Substitutions in a minibinder against microsomal glutathione S-transferase 3

The target is microsomal glutathione S-transferase 3 from Helotiales.

Target sequence: MATLDPTYGYVLLAAASTFVMNAIHTVNTGKYRKAAKIPYPAAYAPDSRTDEAAVRFNCAQRAHAHFIENQVTALGSLMLAGLRFPLTAAVFGLGWSVSRYFYMTG

Starting binder sequence: HEEFRKIVEIILDIVKKSGEDGISILVDFAASMTKALESGSDPEEVLLEFMKEMRNNPDKIILLILFYNFLKSLYDAIERIERRRKALQ

Predicted starting complex, target first:
Amino acid sequence: MATLDPTYGYVLLAAASTFVMNAIHTVNTGKYRKAAKIPYPAAYAPDSRTDEAAVRFNCAQRAHAHFIENQVTALGSLMLAGLRFPLTAAVFGLGWSVSRYFYMTG
Amino acid sequence: HEEFRKIVEIILDIVKKSGEDGISILVDFAASMTKALESGSDPEEVLLEFMKEMRNNPDKIILLILFYNFLKSLYDAIERIERRRKALQ
């Protein structure tokens, strides 16, 4: 069995940060769900709701979905590029996670 | 957009010190992406052009895709912060 370069641990840390960021998005969307009073299991507020709270919840849910879509590419490229360029990929992947946090809170 | 350029320079310096191959293409790619993002041009076209250039280097293509996603995300985050700061003036 091939062994991983010890520096690949940095790639794994960067990957872990993306999972933490996904959890943070879940909490953020849950906050807006509560404010809009949208019960589980609905993914989005009904079309009949046009009030600001429902609109903000729908926007938070779409932002989380967009994060997940980008996470697929970011995580995949991180893990594969890290096989050849572990330190560089880890820097870019962690940078991506940090930038996503600031985007979400900005 | 001065903060975006400063952060990119720091990142490239860190990558350069890693000793890993490919810094030349990463520097060129970062410059082209910065120009596109700051001018409002389509950054996906920059990625496609560089992918064509590196067509025989799939490992570098994957690295460029990762870097593209980082740079785009970084730019969007900085733009959002700057819009918030401007709104408070």

All structures and binding outcomes described here come from computation, and none has been measured.

Carrying Leu63Glu/Phe67Leu/Asn69Ala, the predicted complex appears far less stable than that of the parent, the best design so far (here the starting binder). In helix 4 of the binder, Leu63 lies against target Ala81, Phe85, Thr88 and Phe92, whereas Glu63 keeps only Ala81 and Phe85. Leu67 still meets target Phe92, and position 69 is peripheral. A carboxylate on this largely nonpolar surface is the likeliest cause, though it is not tested alone.

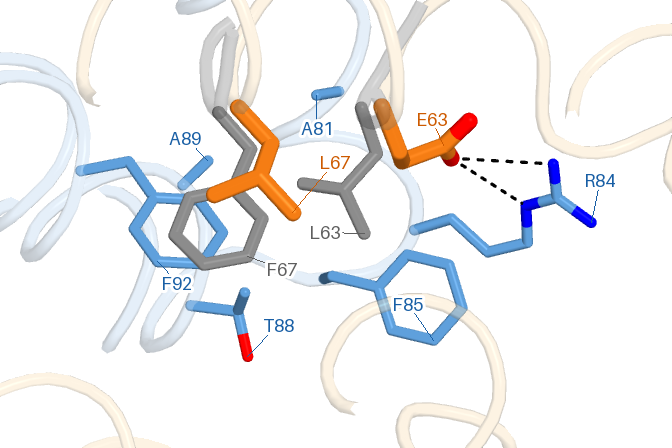
Leu63Glu and Phe67Leu near target Ala81, Phe85, Thr88 and Phe92, with old side chains gray, new ones orange and target residues blue. Only one of the repeated predictions is pictured each time, with dashes for its possible hydrogen bonds; a bond that most other predictions lack is treated as absent in the text.

For Ser18Leu/Lys60Met/Ile62Leu, the predicted effect on binding is neutral, and the parent stays. Leu18 and Met60 keep their predecessors' contacts with target Leu87 and Phe85, respectively. Leu62 retains target Leu80 and Ala81 but loses Ser77, and binder Asp59 loses its salt bridge to target Arg84. Gains and losses may cancel.

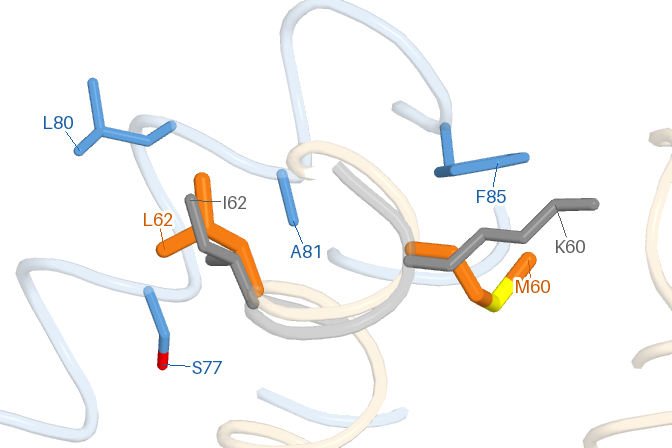
Ile62Leu and Lys60Met beside target Ser77, Leu80, Ala81 and Phe85.

Asn57Asp/Phe67Met/Arg80Lys is expected to strengthen the complex, and this design becomes the parent. Loop residue Asn57 has no steady partner, but Asp57 forms a salt bridge with target Arg84. Met67 preserves the contact with target Phe92. Lys80 stays against target Tyr103 and Gly106, keeping the backbone hydrogen bond only to Tyr103. The new charge pair plausibly helps, but the contributions cannot be separated.

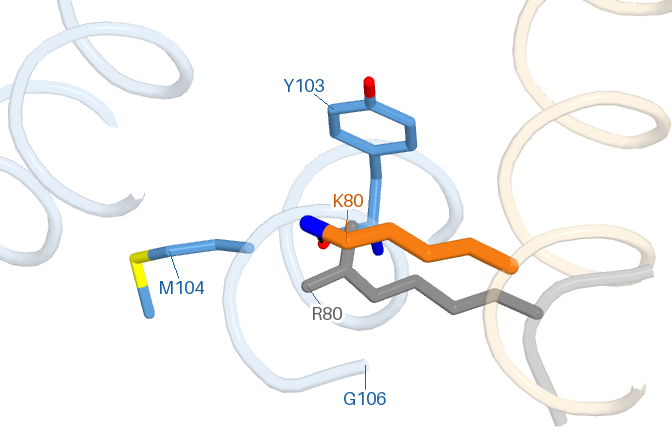
Arg80Lys beside target Tyr103, Met104 and Gly106.

With His1Ser/Lys60Met, the modelled complex appears more stable than the parent's, and both substitutions are carried forward. Neither residue at position 1 engages the target steadily. In the parent, Lys60 touches target Phe85 but also sits near the positive charge of target Arg84. Methionine keeps the ring contact and presumably relieves that repulsion. Binder Leu63 also gains target Ala89, and binder Phe70 regains target Trp96.

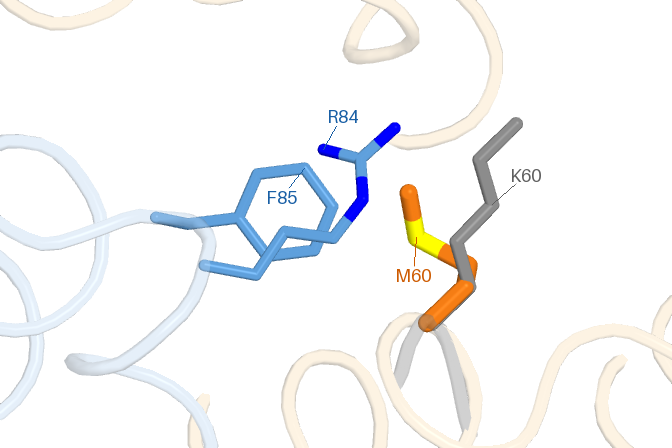
Lys60Met beside target Arg84 and Phe85.

Looking at Ile65Val/Arg84Gly, the computed verdict on binding is neutral, so the parent is kept. Both isoleucine and valine at 65 only graze target Thr73 and Ser77. The binder's own Arg84, late in helix 4, hydrogen-bonds to the backbone of target Thr105 and touches Gly106. Glycine gives up both interactions, suggesting that they contribute little.

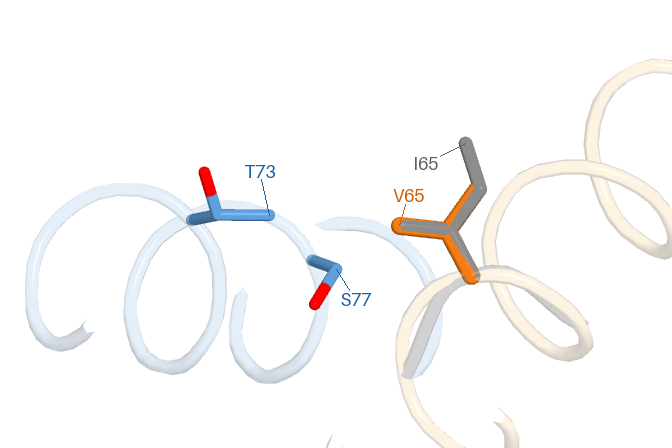
Ile65Val near target Thr73 and Ser77.

Glu20Met/Phe70Gln is expected to weaken the complex greatly and is not retained. From a binder loop, Glu20 contacts target Phe85, Pro86 and Leu87 and hydrogen-bonds to Thr88 and the Leu87 backbone. Met20 touches Phe85 and Thr88 without these bonds. Gln70 keeps the neighbors of Phe70, target Phe92, Gly95 and Trp96, and adds a backbone hydrogen bond to Trp96, but puts a polar amide among aromatic rings. Either change could be responsible.

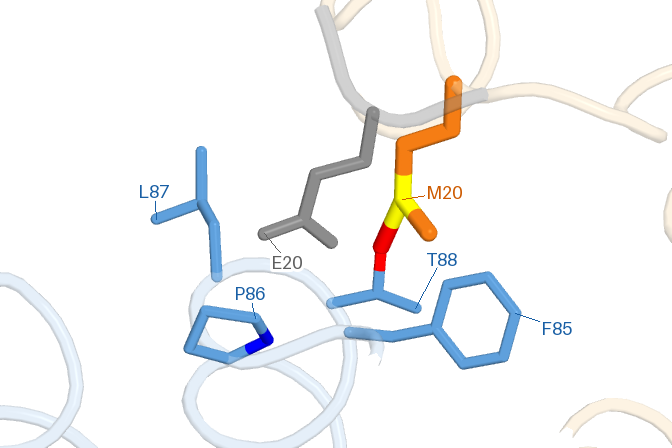
Glu20Met beside target Phe85, Pro86, Leu87 and Thr88.

Carrying Leu26Tyr/Leu74Trp, the predicted complex appears as stable as that of the parent, which remains in place. In binder helix 2, Tyr26 trades target Phe92 for Thr88. Leu74 touches only target Ser99, while Trp74 adds Val98, Phe102 and a hydrogen bond to the Gly95 backbone. Lost contacts between binder Leu63 and target Phe92, and between binder Phe70 and target Trp96, may offset this wider coverage.

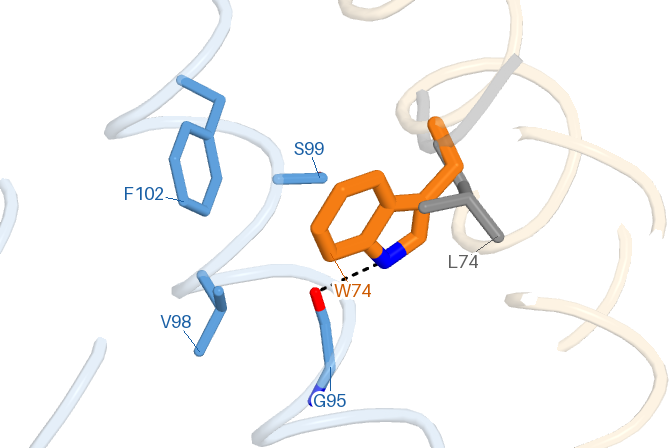
Leu74Trp beside target Gly95, Val98, Ser99 and Phe102.

For Leu66Val/Arg84Met, the binding prediction is unfavorable, and the design is set aside. Leu66 reaches target Ser77, Leu78, Ala89 and Phe92, but the shorter valine misses Leu78 and Ala89. Met84 loses the hydrogen bond to target Thr105. Since glycine was tolerated at binder position 84, poorer filling at 66 is the more probable explanation.

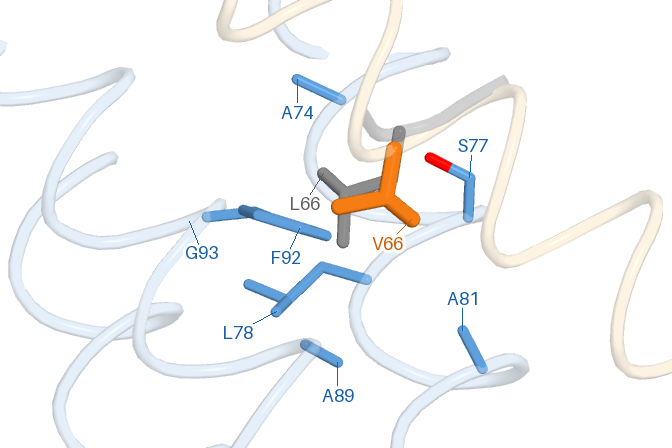
Leu66Val among target Ser77, Leu78, Ala89 and Phe92.

Leu63Tyr/Leu66Glu is expected to weaken the complex severely and is discarded. The model cannot place this binder reliably, so its contacts are unknown. The two parent leucines share target Ala89 and Phe92. A bulky ring at one position and a charge at the other probably suit this close nonpolar fit poorly.

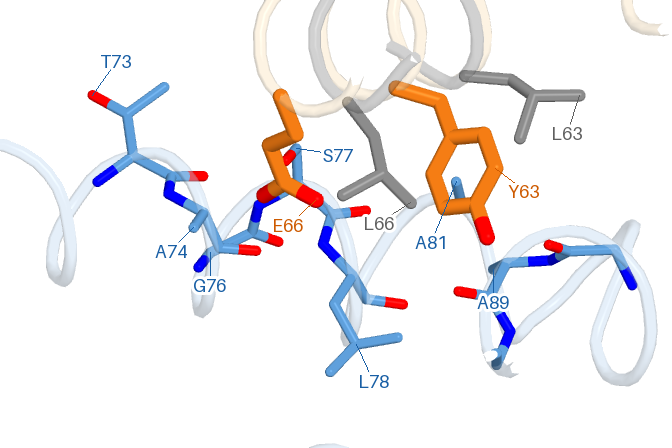
Leu63Tyr and Leu66Glu, laid onto the parent's pose, near target Ser77, Leu78, Ala81, Thr88 and Ala89.

With Glu20Phe/Asn69Phe, the modelled complex appears about as stable as before, and the parent stands. Phe20 rests against target Phe85 and Thr88 without the glutamate's hydrogen bonds, while Phe69 turns glancing contacts with target Asn70 and Thr73 into firmer ones. Those hydrogen bonds thus seem dispensable, pointing to Phe70Gln as the likelier cause of the earlier large loss.

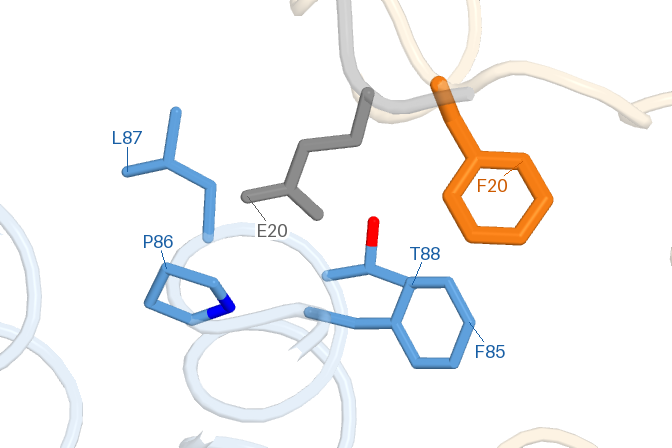
Glu20Phe beside target Phe85, Pro86, Leu87 and Thr88.

Looking at Glu20Val/Ile23Glu, the predicted verdict is neutral, leaving the parent unchanged. Val20 likewise replaces the hydrogen bonds with contacts to target Phe85 and Thr88. Position 23, in helix 2, has no steady partner as either residue. Even a small nonpolar side chain appears acceptable at 20.

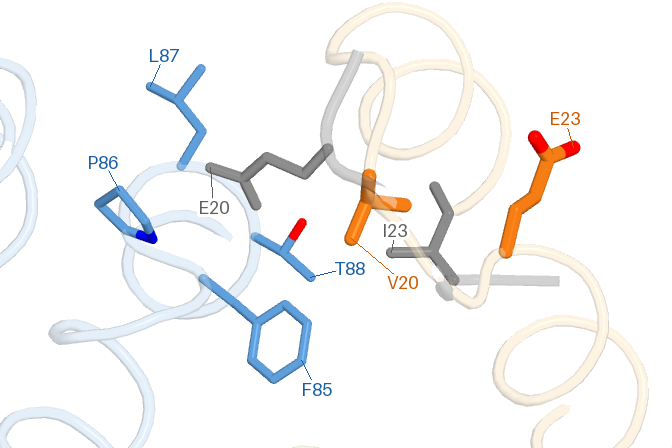
Glu20Val and Ile23Glu, shown with target Phe85, Pro86, Leu87 and Thr88.

Asp76Asn/Lys80Gly is expected to weaken the complex and is dropped. Asn76 still touches target Tyr103, but Gly80 loses the lysine's contacts with Tyr103 and Gly106, including its backbone hydrogen bond. That loss may explain the result, although glycine could also loosen helix 4 and the charge at 76 is removed too.

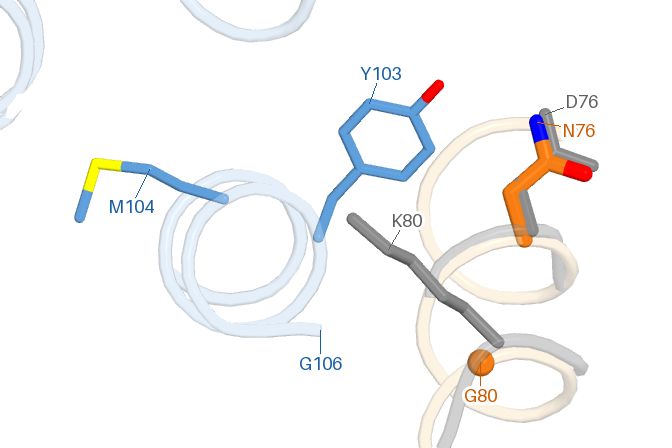
Lys80Gly and Asp76Asn beside target Tyr103, Met104 and Gly106.

Carrying Ile11Gln/Glu20Gln/Leu26Met, the predicted complex appears less stable, so the parent is kept. In helix 1, Ile11 meets target Val91 and Phe92, but Gln11 meets only Val91. Gln20 preserves hydrogen bonding to target Thr88, and Met26 shifts from target Phe92 to Phe85 and Thr88. Binder Leu63 also loses target Ala89 and Phe92, so reduced coverage of Phe92 is a plausible cause.

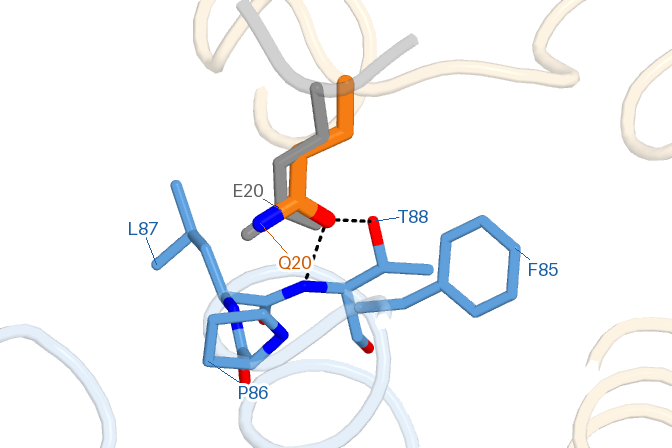
Glu20Gln beside target Phe85, Pro86, Leu87 and Thr88.

For Met60Val/Ile62Tyr, the computed binding outcome is unfavorable, and neither substitution is kept. Val60 still touches target Phe85. Tyr62 retains target Leu80 and Ala81 and loses Ser77, as leucine did in a neutral design, so these contacts alone do not explain the decline. The ring may displace helix 4, since binder Leu63 and Phe70 lose target Phe92 and Trp96, respectively.

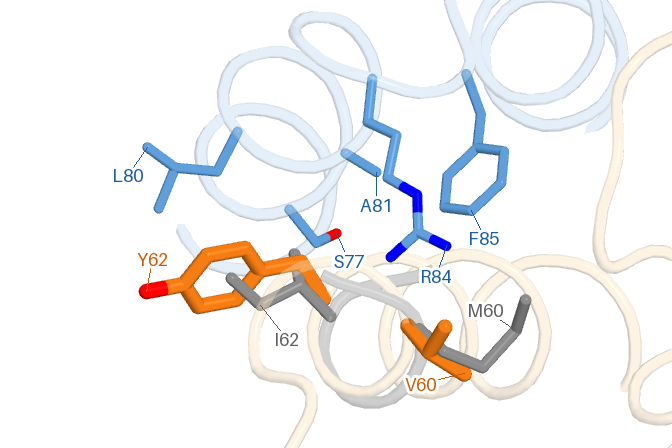
Ile62Tyr and Met60Val near target Ser77, Leu80, Ala81, Arg84 and Phe85.

Ile11Thr/Asp59Gly is expected to leave the stability of the complex unchanged, and the parent stays. Thr11 keeps target Phe92 but loses Val91, and Gly59 only brushes target Arg84, which Asp59 contacts. Neither weakened interaction appears essential.

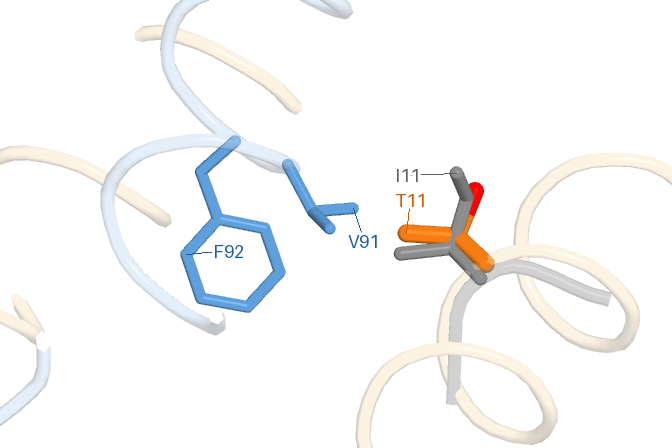
Ile11Thr beside target Val91 and Phe92.

With Leu63Ile/Met67Ile/Lys80Leu, the modelled complex appears less stable than the parent's, and the design is not retained. Ile63 keeps the leucine's other partners but misses target Phe92, which Ile67 still touches. Leu80 lies against target Tyr103 and Gly106 but cannot donate the lysine's hydrogen bond. Altered branching at 63 and lost polarity at 80 may both matter.

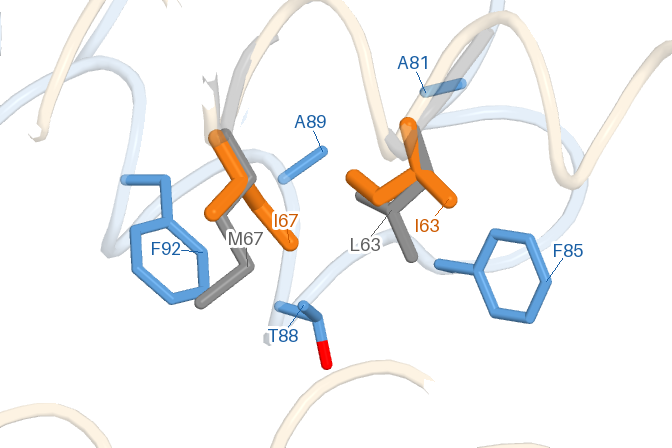
Leu63Ile and Met67Ile near target Ala81, Phe85, Thr88, Ala89 and Phe92.

Looking at Ile23Val/Leu26Phe, the binding prediction is neutral, and the parent remains. Position 23 still lacks a steady partner, and Phe26, like tyrosine before it, exchanges target Phe92 for Thr88. The Leu26 contact with Phe92 therefore seems replaceable.

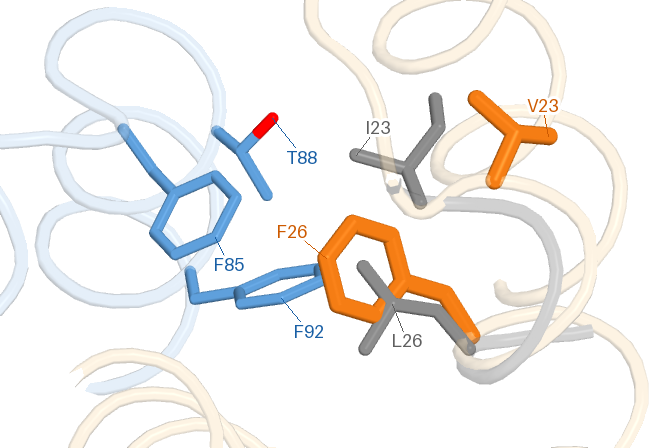
Leu26Phe and Ile23Val near target Phe85, Thr88 and Phe92.

Ser18Leu/Asp76Glu is expected to strengthen the complex, and this design becomes the parent. Leu18 offers target Leu87 a larger nonpolar partner than serine does. The longer Glu76 keeps target Tyr103 and reaches Arg100 to form a salt bridge, while binder Ser73 gains a hydrogen bond to the same arginine. Ser18Leu appeared earlier in a neutral design, which favors these polar contacts as the explanation without proving it.

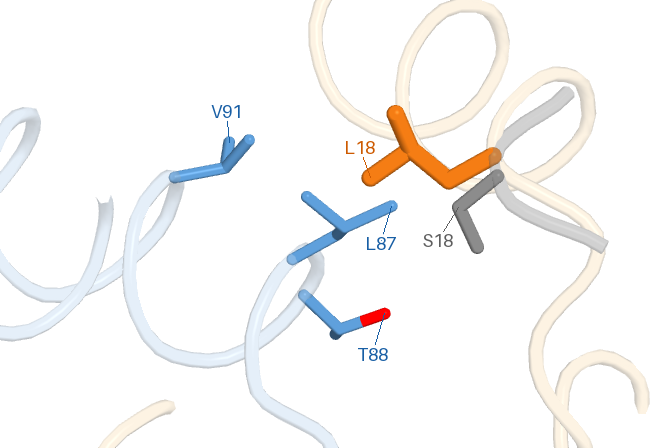
Ser18Leu beside target Leu87, Thr88 and Val91.

Carrying Phe70Tyr/Ser73Gln/Lys80Asn, the predicted complex appears far less stable than the parent's, and the design is set aside. Tyr70 keeps the same neighbors but brings a hydroxyl among them. Gln73 spreads across target Trp96, Ser99, Arg100 and Tyr103, hydrogen-bonding to Arg100 but no longer to Ser99, and the Glu76 salt bridge disappears. Asn80 keeps the backbone hydrogen bond to target Tyr103 but otherwise touches only Gly106. Crowding around Arg100 and added polarity at 70 are both possible causes.

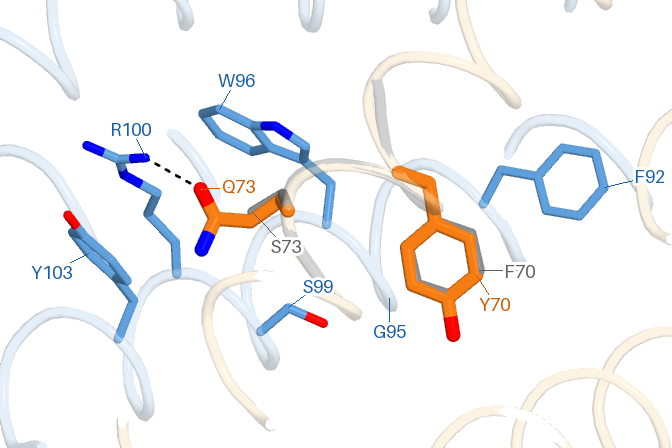
Ser73Gln and Phe70Tyr near target Phe92, Gly95, Trp96, Ser99, Arg100 and Tyr103.

The best design overall carries His1Ser/Ser18Leu/Asn57Asp/Lys60Met/Phe67Met/Asp76Glu/Arg80Lys and is predicted to bind far better than the starting binder, with a confidently modelled interface. In this model, binder Asp59 supplies the salt bridge to target Arg84, and the Asp57 bridge is no longer seen.

Final binder sequence: SEEFRKIVEIILDIVKKLGEDGISILVDFAASMTKALESGSDPEEVLLEFMKEMRNDPDMIILLILMYNFLKSLYEAIEKIERRRKALQ

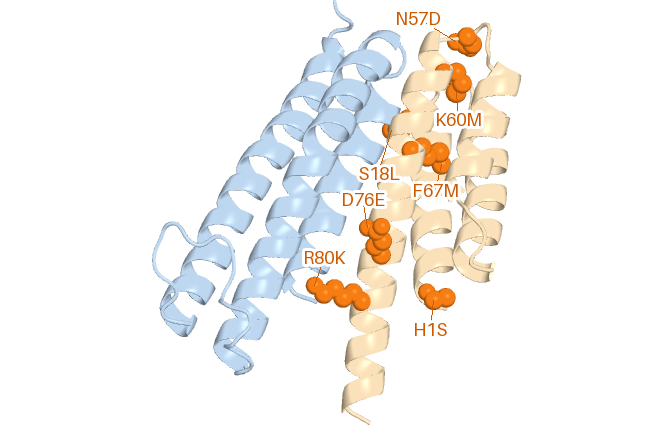
The whole final complex, with the target pale blue, the binder pale orange and side chains that differ from the start as orange spheres.

The predictions favor a binder whose helix 4 presents a nonpolar face to the target around Phe92. Leucine at binder positions 63 and 66 and phenylalanine at 70 appear central, supported by Ile62, Met67, and Met60 against target Phe85. Along the polar edges, they favor an acidic residue near target Arg84, a small Ser73 and a long Glu76 facing target Arg100, and Lys80 reaching the backbone of target Tyr103. Binder positions 20, 23, 26, 65, 69, 74 and 84 appear more permissive.

The same predictions argue against charge or altered shape at binder positions 63 and 66, polar groups at 70, bulky side chains at 62 and 73, a positive charge beside target Arg84, and removal of the lysine at 80. Because every design combines substitutions, each of these preferences remains an inference.